# Building a helical binder for the ribosomal silencing factor RsfS

One phenylalanine gives this target site its character. It sits on a surface loop of the target, greasy and exposed, and side chains from two binder helices gather around it. The target is RsfS, a bacterial protein that attaches to the large ribosomal subunit and keeps it from joining the small one. The binder is a small helical protein of 86 residues. Every structure and every judgment about binding here is computed; nothing has been measured.

Target sequence: MDSQRIAGLSAGAGLEKKALDLEILDLSAITVFADYFVIMSGTSTRQVKAIAEEIEETLSRHKVEPDHIEGEAEGRWILMDYGNTLVHVFLEETRTYYNLERLWGDAPRLTPEDFRADASTEA

Starting binder sequence: QTDEEFEEEYDEVRELIEEARERRREEEEEEEEDARDSVERDSELSFLIKMFKMVRHLFENDPLVPPSMLIYHLKLILRALKRLLQ

In silico complex, binder last:
């Protein structure tokens, strides 16, 4: 599956679980590290875990499995590695404290309309 | 131990960063560019170096970040460096 579609499905799944401060960063012109970062927050470790579970289940329904998920047990910072799309789900206070957005703050953002329109396509 | 695993992975990434820097210097000399720090002109390598430094900073300064998260980020940086050096 195309890495941008994986990013859009991940974002949609996060919004279903009321994820906050969702961003999709396009890194494809900046680095070979990944094509997209999908970054979002939850207000509790339980919500963070629920967001990650919904993302995993949604992508699994499209036959997309992660290479690895890190941090799921604690629910403070969960990284879901889908190859060229990396999904970060943060506890809100953890995201602000680490200030990781300084590393990729210059990357272009996709708008929610860009990836929601693509999600209208039937599988 | 987890600390030993982090340092082993960190050193592997450091070695590959230095290899990437050396290759960039050689390519710039062949292209007649001034042999300054080629890393500053390569945004891809600069991004990886920024991430590499952030991982070290968190390892040393933030006990709440699990070492396994940082080790996995080192593996991701290594994956990207291998792609860059192909």
């Amino acid at each position: 599956m195309d890495s941008q579609r994986i990013a859009g499905l991940s974002a949609g799944a996060g919004l279903e679980k009321k994820a906050l401060d969702l961003e999709i960063l396009d890194l494809s012109a900046i680095t070979v590290f990944a094509d997209y970062f999908v970054i979002m927050s939850g207000t509790s470790t339980r919500q963070v875990k629920a967001i990650a579970e919904e993302i995993e289940e949604t992508l699994s329904r499209h036959k997309v499995e992660p290479d690895h998920i890190e941090g799921e047990a604690e629910g403070r910072w969960i990284l879901m590695d889908y190859g060229n799309t990396l999904v970060h789900v943060f506890l809100e206070e953890t995201r602000t404290y680490y200030n990781l957005e300084r590393l990729w703050g210059d990357a272009p953002r996709l708008t929610p309309e860009d990836f929601r329109a693509d999600a209208s396509t039937e599988a | 131990q987890t600390d030993e695993e982090f340092e082993e992975e960190y050193d592997e990434v450091r070695e590959l960063i230095e290899e990437a820097r050396e290759r960039r210097r050689e390519e710039e000399e062949e292209e007649e560019e001034d042999a300054r720090d080629s890393v500053e002109r390569d945004s891809e390598l600069s991004f990886l170096i920024k991430m590499f430094k952030m991982v070290r900073h968190l390892f040393e300064n933030d006990p709440l970040v699990p070492p396994s998260m940082l080790i996995y980020h080192l593996k991701l940086i290594l994956r990207a460096l291998k792609r860059l050096l192909q």

That phenylalanine is the target's F33. In the starting design, binder residues F47, L48 and M51 on helix 2 and L76 and A80 on helix 3 all rest against it. Further along, binder M54 meets the target's L100 and L103, while M69 lies on W77 and L79. Polar contacts frame the greasy ones: binder Y72 hydrogen-bonds to the target's D81, and binder R79 forms salt bridges with D67 and D81. Each variant below is compared with the incumbent, the best design so far, which at first is this starting design.

1. The first variant combines L to V at position 64, in the loop between helices 2 and 3, with A to L at position 80 on helix 3. It is computed to be strongly unfavorable, and the incumbent stays. Before the swaps, L64 only grazes the target's R76 and Y98, while A80 sits snugly against V32 and F33. Afterwards the model cannot place either residue reliably on the target. A likely reason is that leucine is too bulky where alanine fits closely, though the two swaps are not separated.

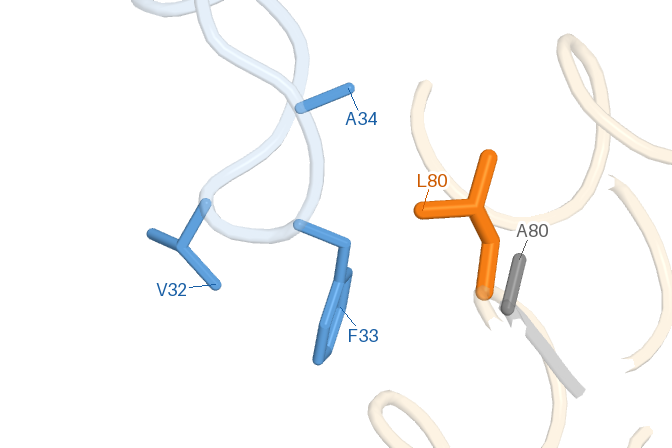
Swap A80L beside the target's V32, F33 and A34, with the old side chain gray, the new one orange and the target's residues blue. Dashes in these pictures mark polar contacts in a single prediction; the text goes by what most predictions agree on, which may be fewer bonds.

2. Next come E to N at position 44 and L to F at position 48, both on helix 2, and R to K at position 83 on helix 3. Predicted binding is essentially unchanged, so the incumbent stays. E44 leans on the target's T31; N44 does too, and adds hydrogen bonds to T31 and to the backbone of V32. F48 keeps L48's contact with F33. K83 loses R83's hydrogen bonds to N84 and the backbone of V32. Perhaps the polar gains at 44 offset the losses at 83.

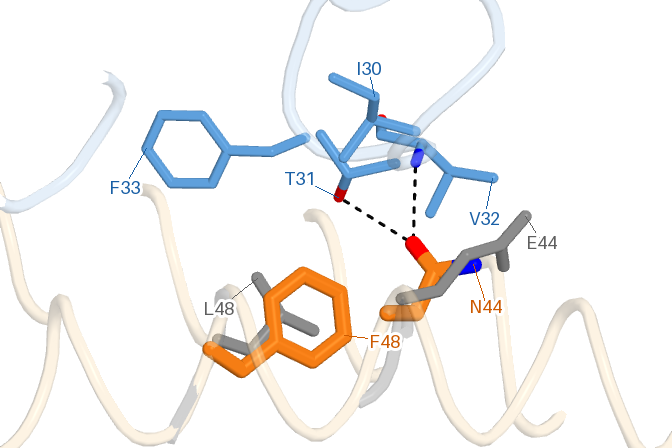
Swaps E44N and L48F beside the target's I30, T31, V32 and F33.

3. This variant makes three swaps on helix 2: S to A at position 38, F to Y at position 47 and K to A at position 50. It is expected to be a weaker binder, and is dropped. Position 38 touches nothing before or after, and position 50 only skims the target's L103 in both forms. The visible change is at 47, where F47 rests on T31 and F33 but Y47 shifts to I30 and W104. Tyrosine's added hydroxyl may suit this greasy spot poorly, since it gains no hydrogen bond there.

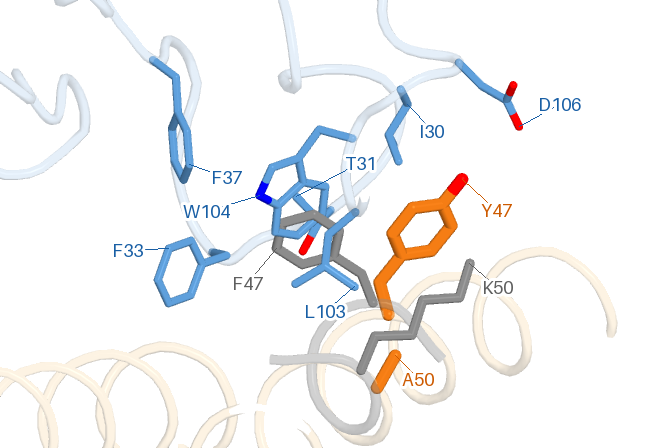
Swaps F47Y and K50A beside the target's I30, T31, F33, F37, L103, W104 and D106.

4. Here M becomes Y at position 54 on helix 2, H becomes Y at position 73 on helix 3, and R becomes N at position 79, also on helix 3. The result is a large predicted loss, and the incumbent holds. Two of the swaps add contacts: Y54 keeps L100 and L103 and hydrogen-bonds to the backbone of the target's Y98, while Y73 keeps W77 and reaches F33 and H88. N79, however, makes no lasting contact, where R79 had salt bridges to D67 and D81. Losing that positive charge beside two acidic residues is a plausible cause, but the trio cannot be untangled.

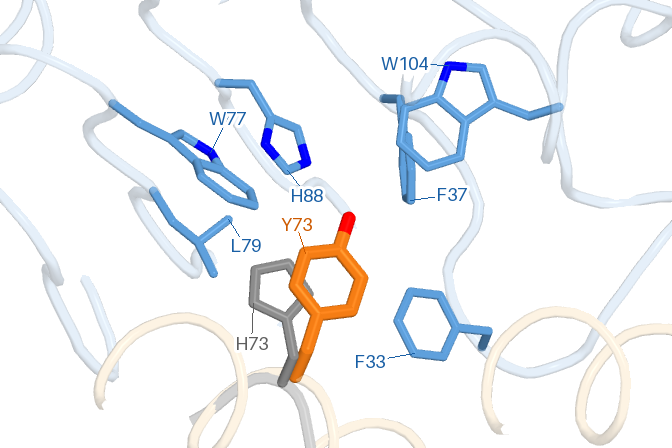
Swap H73Y beside the target's F33, F37, W77, L79, H88 and W104.

5. Two helix 2 swaps follow, K to S at position 50 and L to N at position 58. The computed change is negligible, and the incumbent remains. S50 skims the target's L103 just as K50 does. L58 lightly touches Y98 and L100, and N58 keeps only the first of these, while binder M51 newly reaches L103. With contacts this slight at both positions, there is probably little to lose.

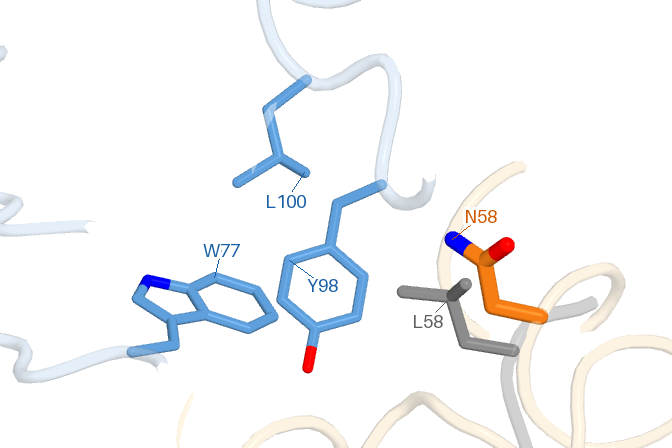
Swap L58N beside the target's W77, Y98 and L100.

6. This variant joins three helix 2 swaps: E to N at position 44, M to W at position 54 and L to I at position 58. It is predicted to strengthen binding and becomes the new incumbent. N44 again hydrogen-bonds to the target's T31 and to the backbone of V32. W54 keeps L100 and L103 and adds W77, while I58 settles on W77 and T96. Binder R79 loses its salt bridge with D67. The broad, greasy surface of tryptophan probably suits this aromatic patch, though credit belongs to the trio as a whole.

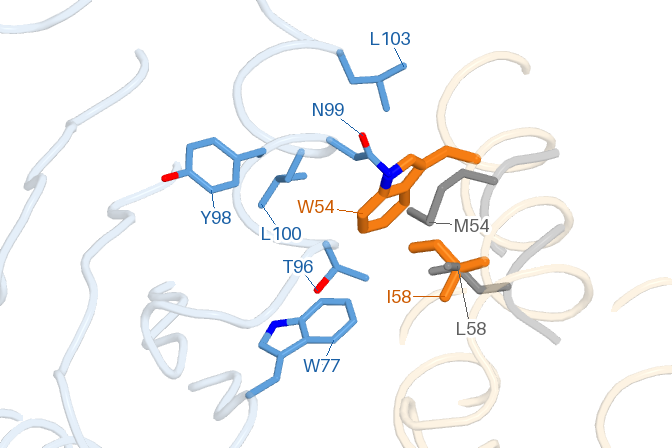
Swaps M54W and L58I beside the target's W77, T96, Y98, N99, L100 and L103.

7. On the new incumbent, S becomes R at position 43 and F becomes K at position 47, both on helix 2, and L becomes E at position 64 in the loop. Binding is predicted to stay level, so the incumbent is kept. S43 hydrogen-bonds to the backbone of the target's I30, but R43 finds no stable partner. F47 spans L27, T31, F33, F37 and W104; K47 keeps only W104 of these, adding I30 and a salt bridge with D106. E64 merely grazes E74. The new charge pairing may make up for some of the lost greasy contact.

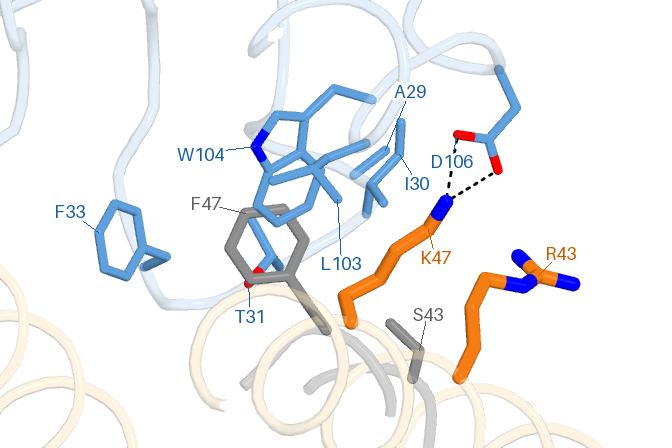
Swaps F47K and S43R beside the target's A29, I30, T31, F33, L103, W104 and D106.

8. N to H at position 44 on helix 2 is paired with L to A at position 76 on helix 3. Together they are computed to be unfavorable, and the incumbent stays. N44's hydrogen bonds to the target's T31 and the backbone of V32 disappear; H44 bonds instead to the backbone of I30, where S43 had been bonding. A76 still meets F33, but with a smaller side chain. Less greasy surface against F33 may contribute, alongside the rearranged hydrogen bonds.

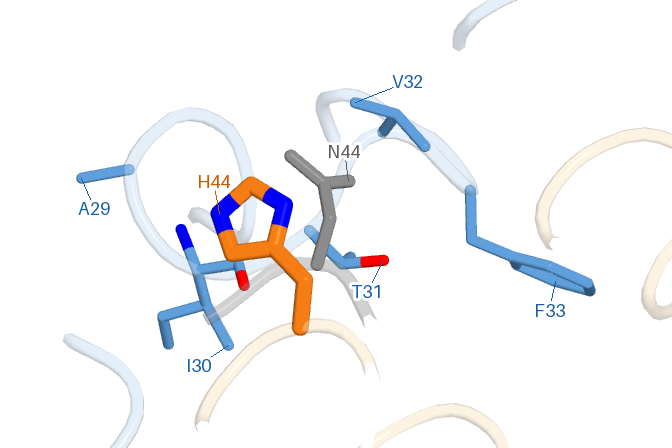
Swap N44H beside the target's A29, I30, T31, V32 and F33.

9. Two more helix 2 swaps come together, S to R at position 43 and H to W at position 57. The pair gives a predicted gain and becomes the incumbent. This time R43 does engage the target, hydrogen-bonding to the backbone of A29 and lying along I30. H57 touches nothing, whereas W57 covers Y97 and Y98. Binder W54 also gains Y98 and W104, although K50 loses its contacts with L103 and W104. Tryptophan's large aromatic face is a natural match for two tyrosines, but the variant does not isolate it from R43.

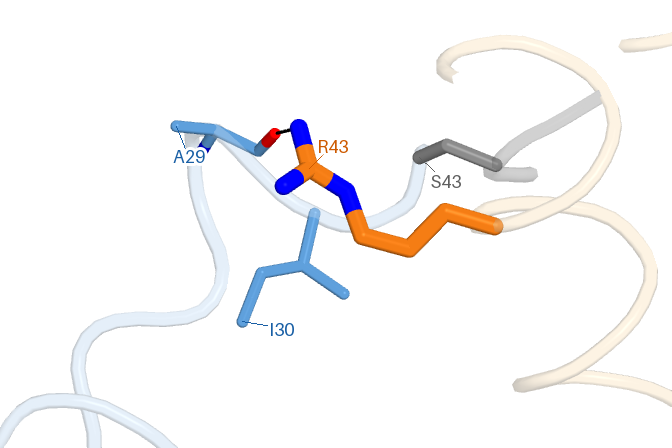
Swap S43R beside the target's A29 and I30.

10. On helix 3, M becomes G at position 69 and I becomes V at position 77. This brings a large predicted loss, and the incumbent is unchanged. M69 bonds through its own backbone to the target's E70 and covers E70, W77 and L79 with its side chain. G69 keeps the backbone bond and loses all the rest. V77 only skims F33, which I77 met firmly. Glycine has no side chain to fill the space and tends to loosen a helix, so it is the likelier culprit.

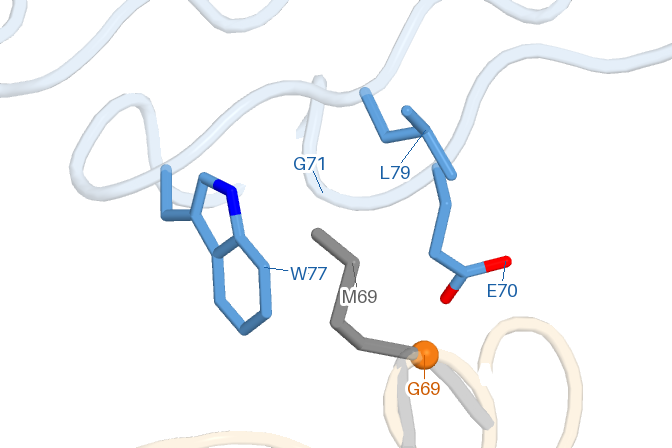
Swap M69G beside the target's E70, G71, W77 and L79.

11. W to F at position 54 and N to V at position 61 both fall on helix 2. The variant is expected to be a weaker binder than the incumbent, which stays. W54 touches W77, Y98, L100, L103 and W104 and hydrogen-bonds to the backbone of Y98; F54 keeps only Y98, L100 and L103. At 61, a bond from the binder's backbone to the target's Y97 gives way to side-chain contact with the same residue. Phenylalanine is smaller and cannot hydrogen-bond through its side chain, which fits the loss.

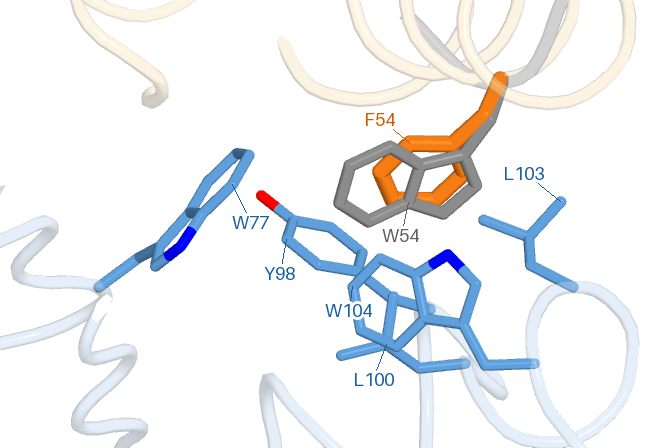
Swap W54F beside the target's W77, Y98, L100, L103 and W104.

12. K to M at position 50 on helix 2 is joined by L to Y at position 76 on helix 3. Binding is predicted to weaken, and the incumbent stands. M50 gains contact with the target's L103 and W104. Y76 hydrogen-bonds to the backbone of F33 but gives up L76's greasy contact with that residue, and binder M51 loses F33 as well. Trading a purely greasy side chain for one with a polar tip may be a poor bargain here.

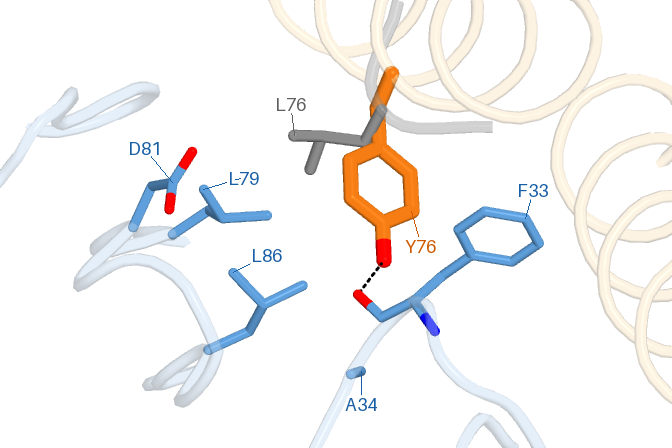
Swap L76Y beside the target's F33, A34, L79, D81 and L86.

13. This variant carries F to K at position 47 on helix 2, V to A at position 65 in the loop and K to L at position 75 on helix 3. It is computed to be unfavorable, so the incumbent remains. K47 again pairs with the target's D106 and keeps W104, but leaves L27, I30, T31, F33 and F37. A65 merely grazes Y98, where V65 rested on W77. Position 75 touches nothing in either form. Greasy surface shrinks at both 47 and 65, and either loss could matter.

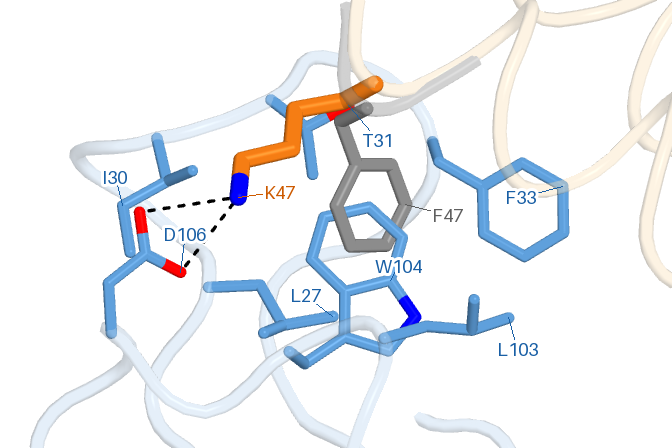
Swap F47K beside the target's L27, I30, T31, F33, L103, W104 and D106.

14. D to E at position 11 on helix 1 comes with L to F at position 48 on helix 2 and H to N at position 73 on helix 3. The prediction barely moves, and the incumbent is retained. Position 11 is away from the target in both forms. F48 holds on to F33, and N73 keeps W77 while losing L79. Binder R79 regains its salt bridge with D81. Phenylalanine is as greasy as leucine, which may be why position 48 accepts it.

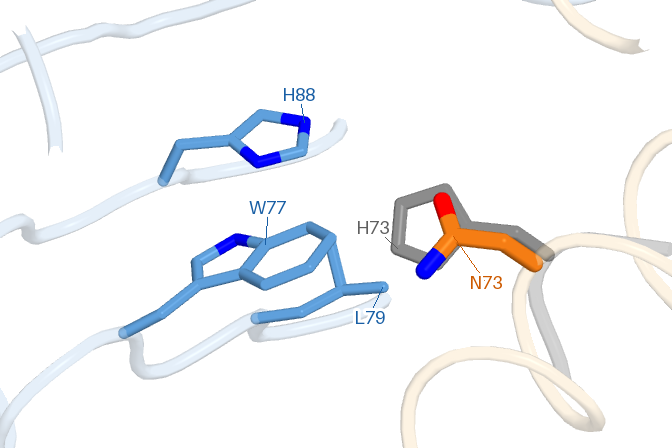
Swap H73N beside the target's W77, L79 and H88.

15. K becomes M at position 50 on helix 2, V becomes T at position 65 in the loop, and L becomes H at position 76 on helix 3. The outcome is a predicted loss, and the incumbent keeps its place. Yet M50 firms up its contact with L103, T65 stays on W77 and adds a hydrogen bond to Y98, and H76 stays on F33 and bonds to its backbone. Elsewhere, binder L70 leaves W77 and A80 leaves V32. These contacts do not really explain the result.

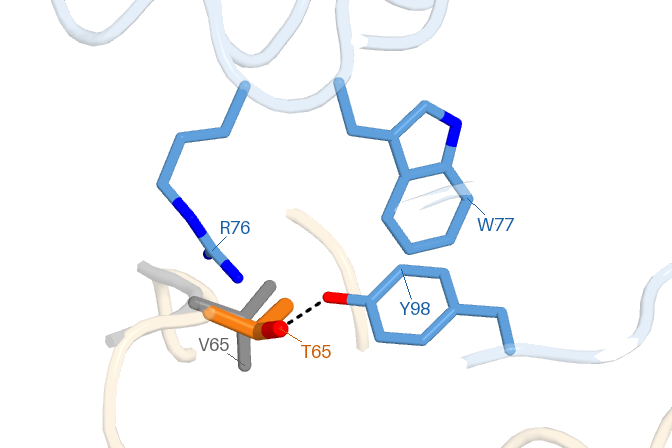
Swap V65T beside the target's R76, W77 and Y98.

16. W to F at position 54 and I to M at position 58, both on helix 2, accompany Y to Q at position 72 on helix 3. The combination is predicted to weaken binding, leaving the incumbent in place. F54 loses W104 and the hydrogen bond to the backbone of Y98. M58 meets W77 and Y98 just as I58 does. Q72 keeps H68 and E70 but loses L79 and the hydrogen bond to D81. Glutamine lacks tyrosine's aromatic ring, so the damage may come from 72, from 54 or from both.

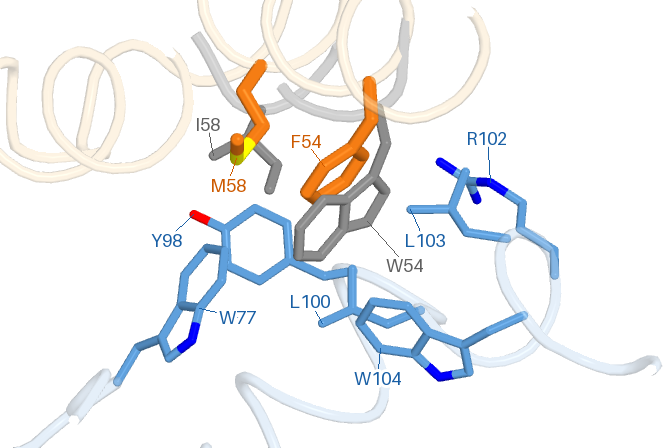
Swaps W54F and I58M beside the target's W77, Y98, L100, R102, L103 and W104.

17. R to F at position 43 and L to Y at position 48, on helix 2, are combined with M to N at position 69 on helix 3. The predicted loss is large, and the incumbent survives. F43 stays on I30 but loses the hydrogen bond to the backbone of A29. Y48 keeps F33 and adds hydrogen bonds to T31 and the backbone of F33. N69 loses L79 and its backbone's bond to E70, gaining a side-chain bond to the backbone of W77. A short polar side chain probably fills methionine's greasy place badly, though the other swaps may share the blame.

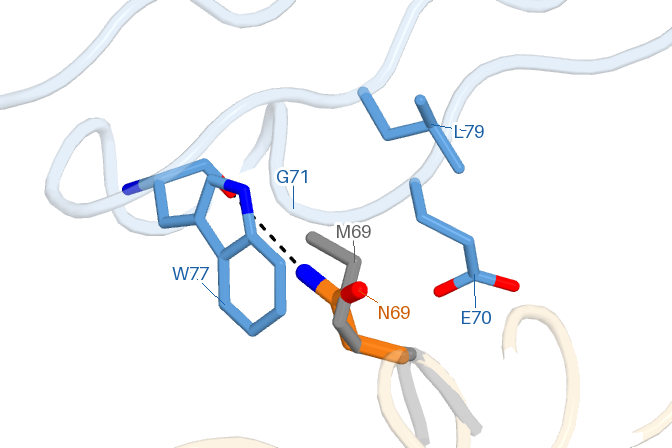
Swap M69N beside the target's E70, G71, W77 and L79.

The best design overall is therefore the incumbent set by the ninth variant. It differs from the start by S43R, E44N, M54W, H57W and L58I, and is expected to be a stronger binder than the starting design.

Best binder sequence: QTDEEFEEEYDEVRELIEEARERRREEEEEEEEDARDSVERDRNLSFLIKMFKWVRWIFENDPLVPPSMLIYHLKLILRALKRLLQ

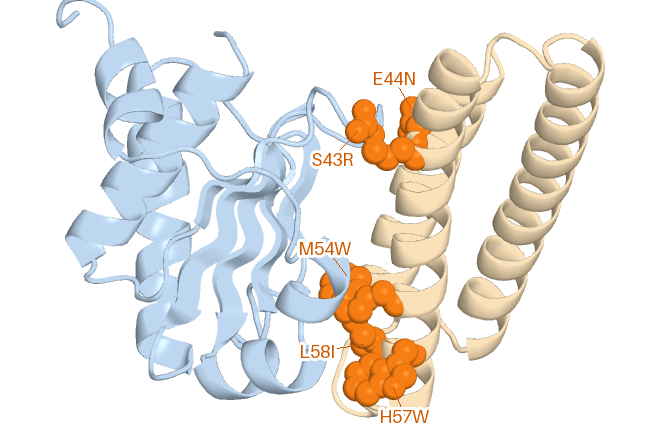
The whole complex, with the target pale blue, the binder pale orange and the side chains that differ from the start shown as orange spheres.

What does this target want from a binder? The predictions favor a greasy core framed by well-placed polar groups. Because no swap was tried alone, each lesson is a tendency rather than a proof.

Around the target's F33, they favor phenylalanine at 47, leucine at 76 and small alanine at 80. Position 76 looks strict: alanine, tyrosine and histidine all appear in weaker variants. Position 47 is less clear, since lysine appears once in a level variant and once in a weaker one. Position 48 takes leucine or phenylalanine, while tyrosine there is known only from a variant with a large loss.

Around W77, Y97, Y98 and L100 to W104, the predictions favor broad aromatic side chains: tryptophan at 54, where phenylalanine twice accompanies a loss, and tryptophan at 57. Methionine at 69 seems important, as glycine and asparagine each come with a large loss. Valine suits 65, and tyrosine suits 72, where it meets both L79 and D81.

At the edges, asparagine at 44 can hydrogen-bond to T31 and the backbone of V32, and arginine at 43 can reach the backbone of A29, though it does not always do so. Arginine at 79 is worth keeping opposite the acidic D67 and D81. The things to avoid are bulk at 80, a missing or short polar side chain at 69, and giving up greasy contact with F33 for a hydrogen bond. An added contact is not by itself a predicted gain.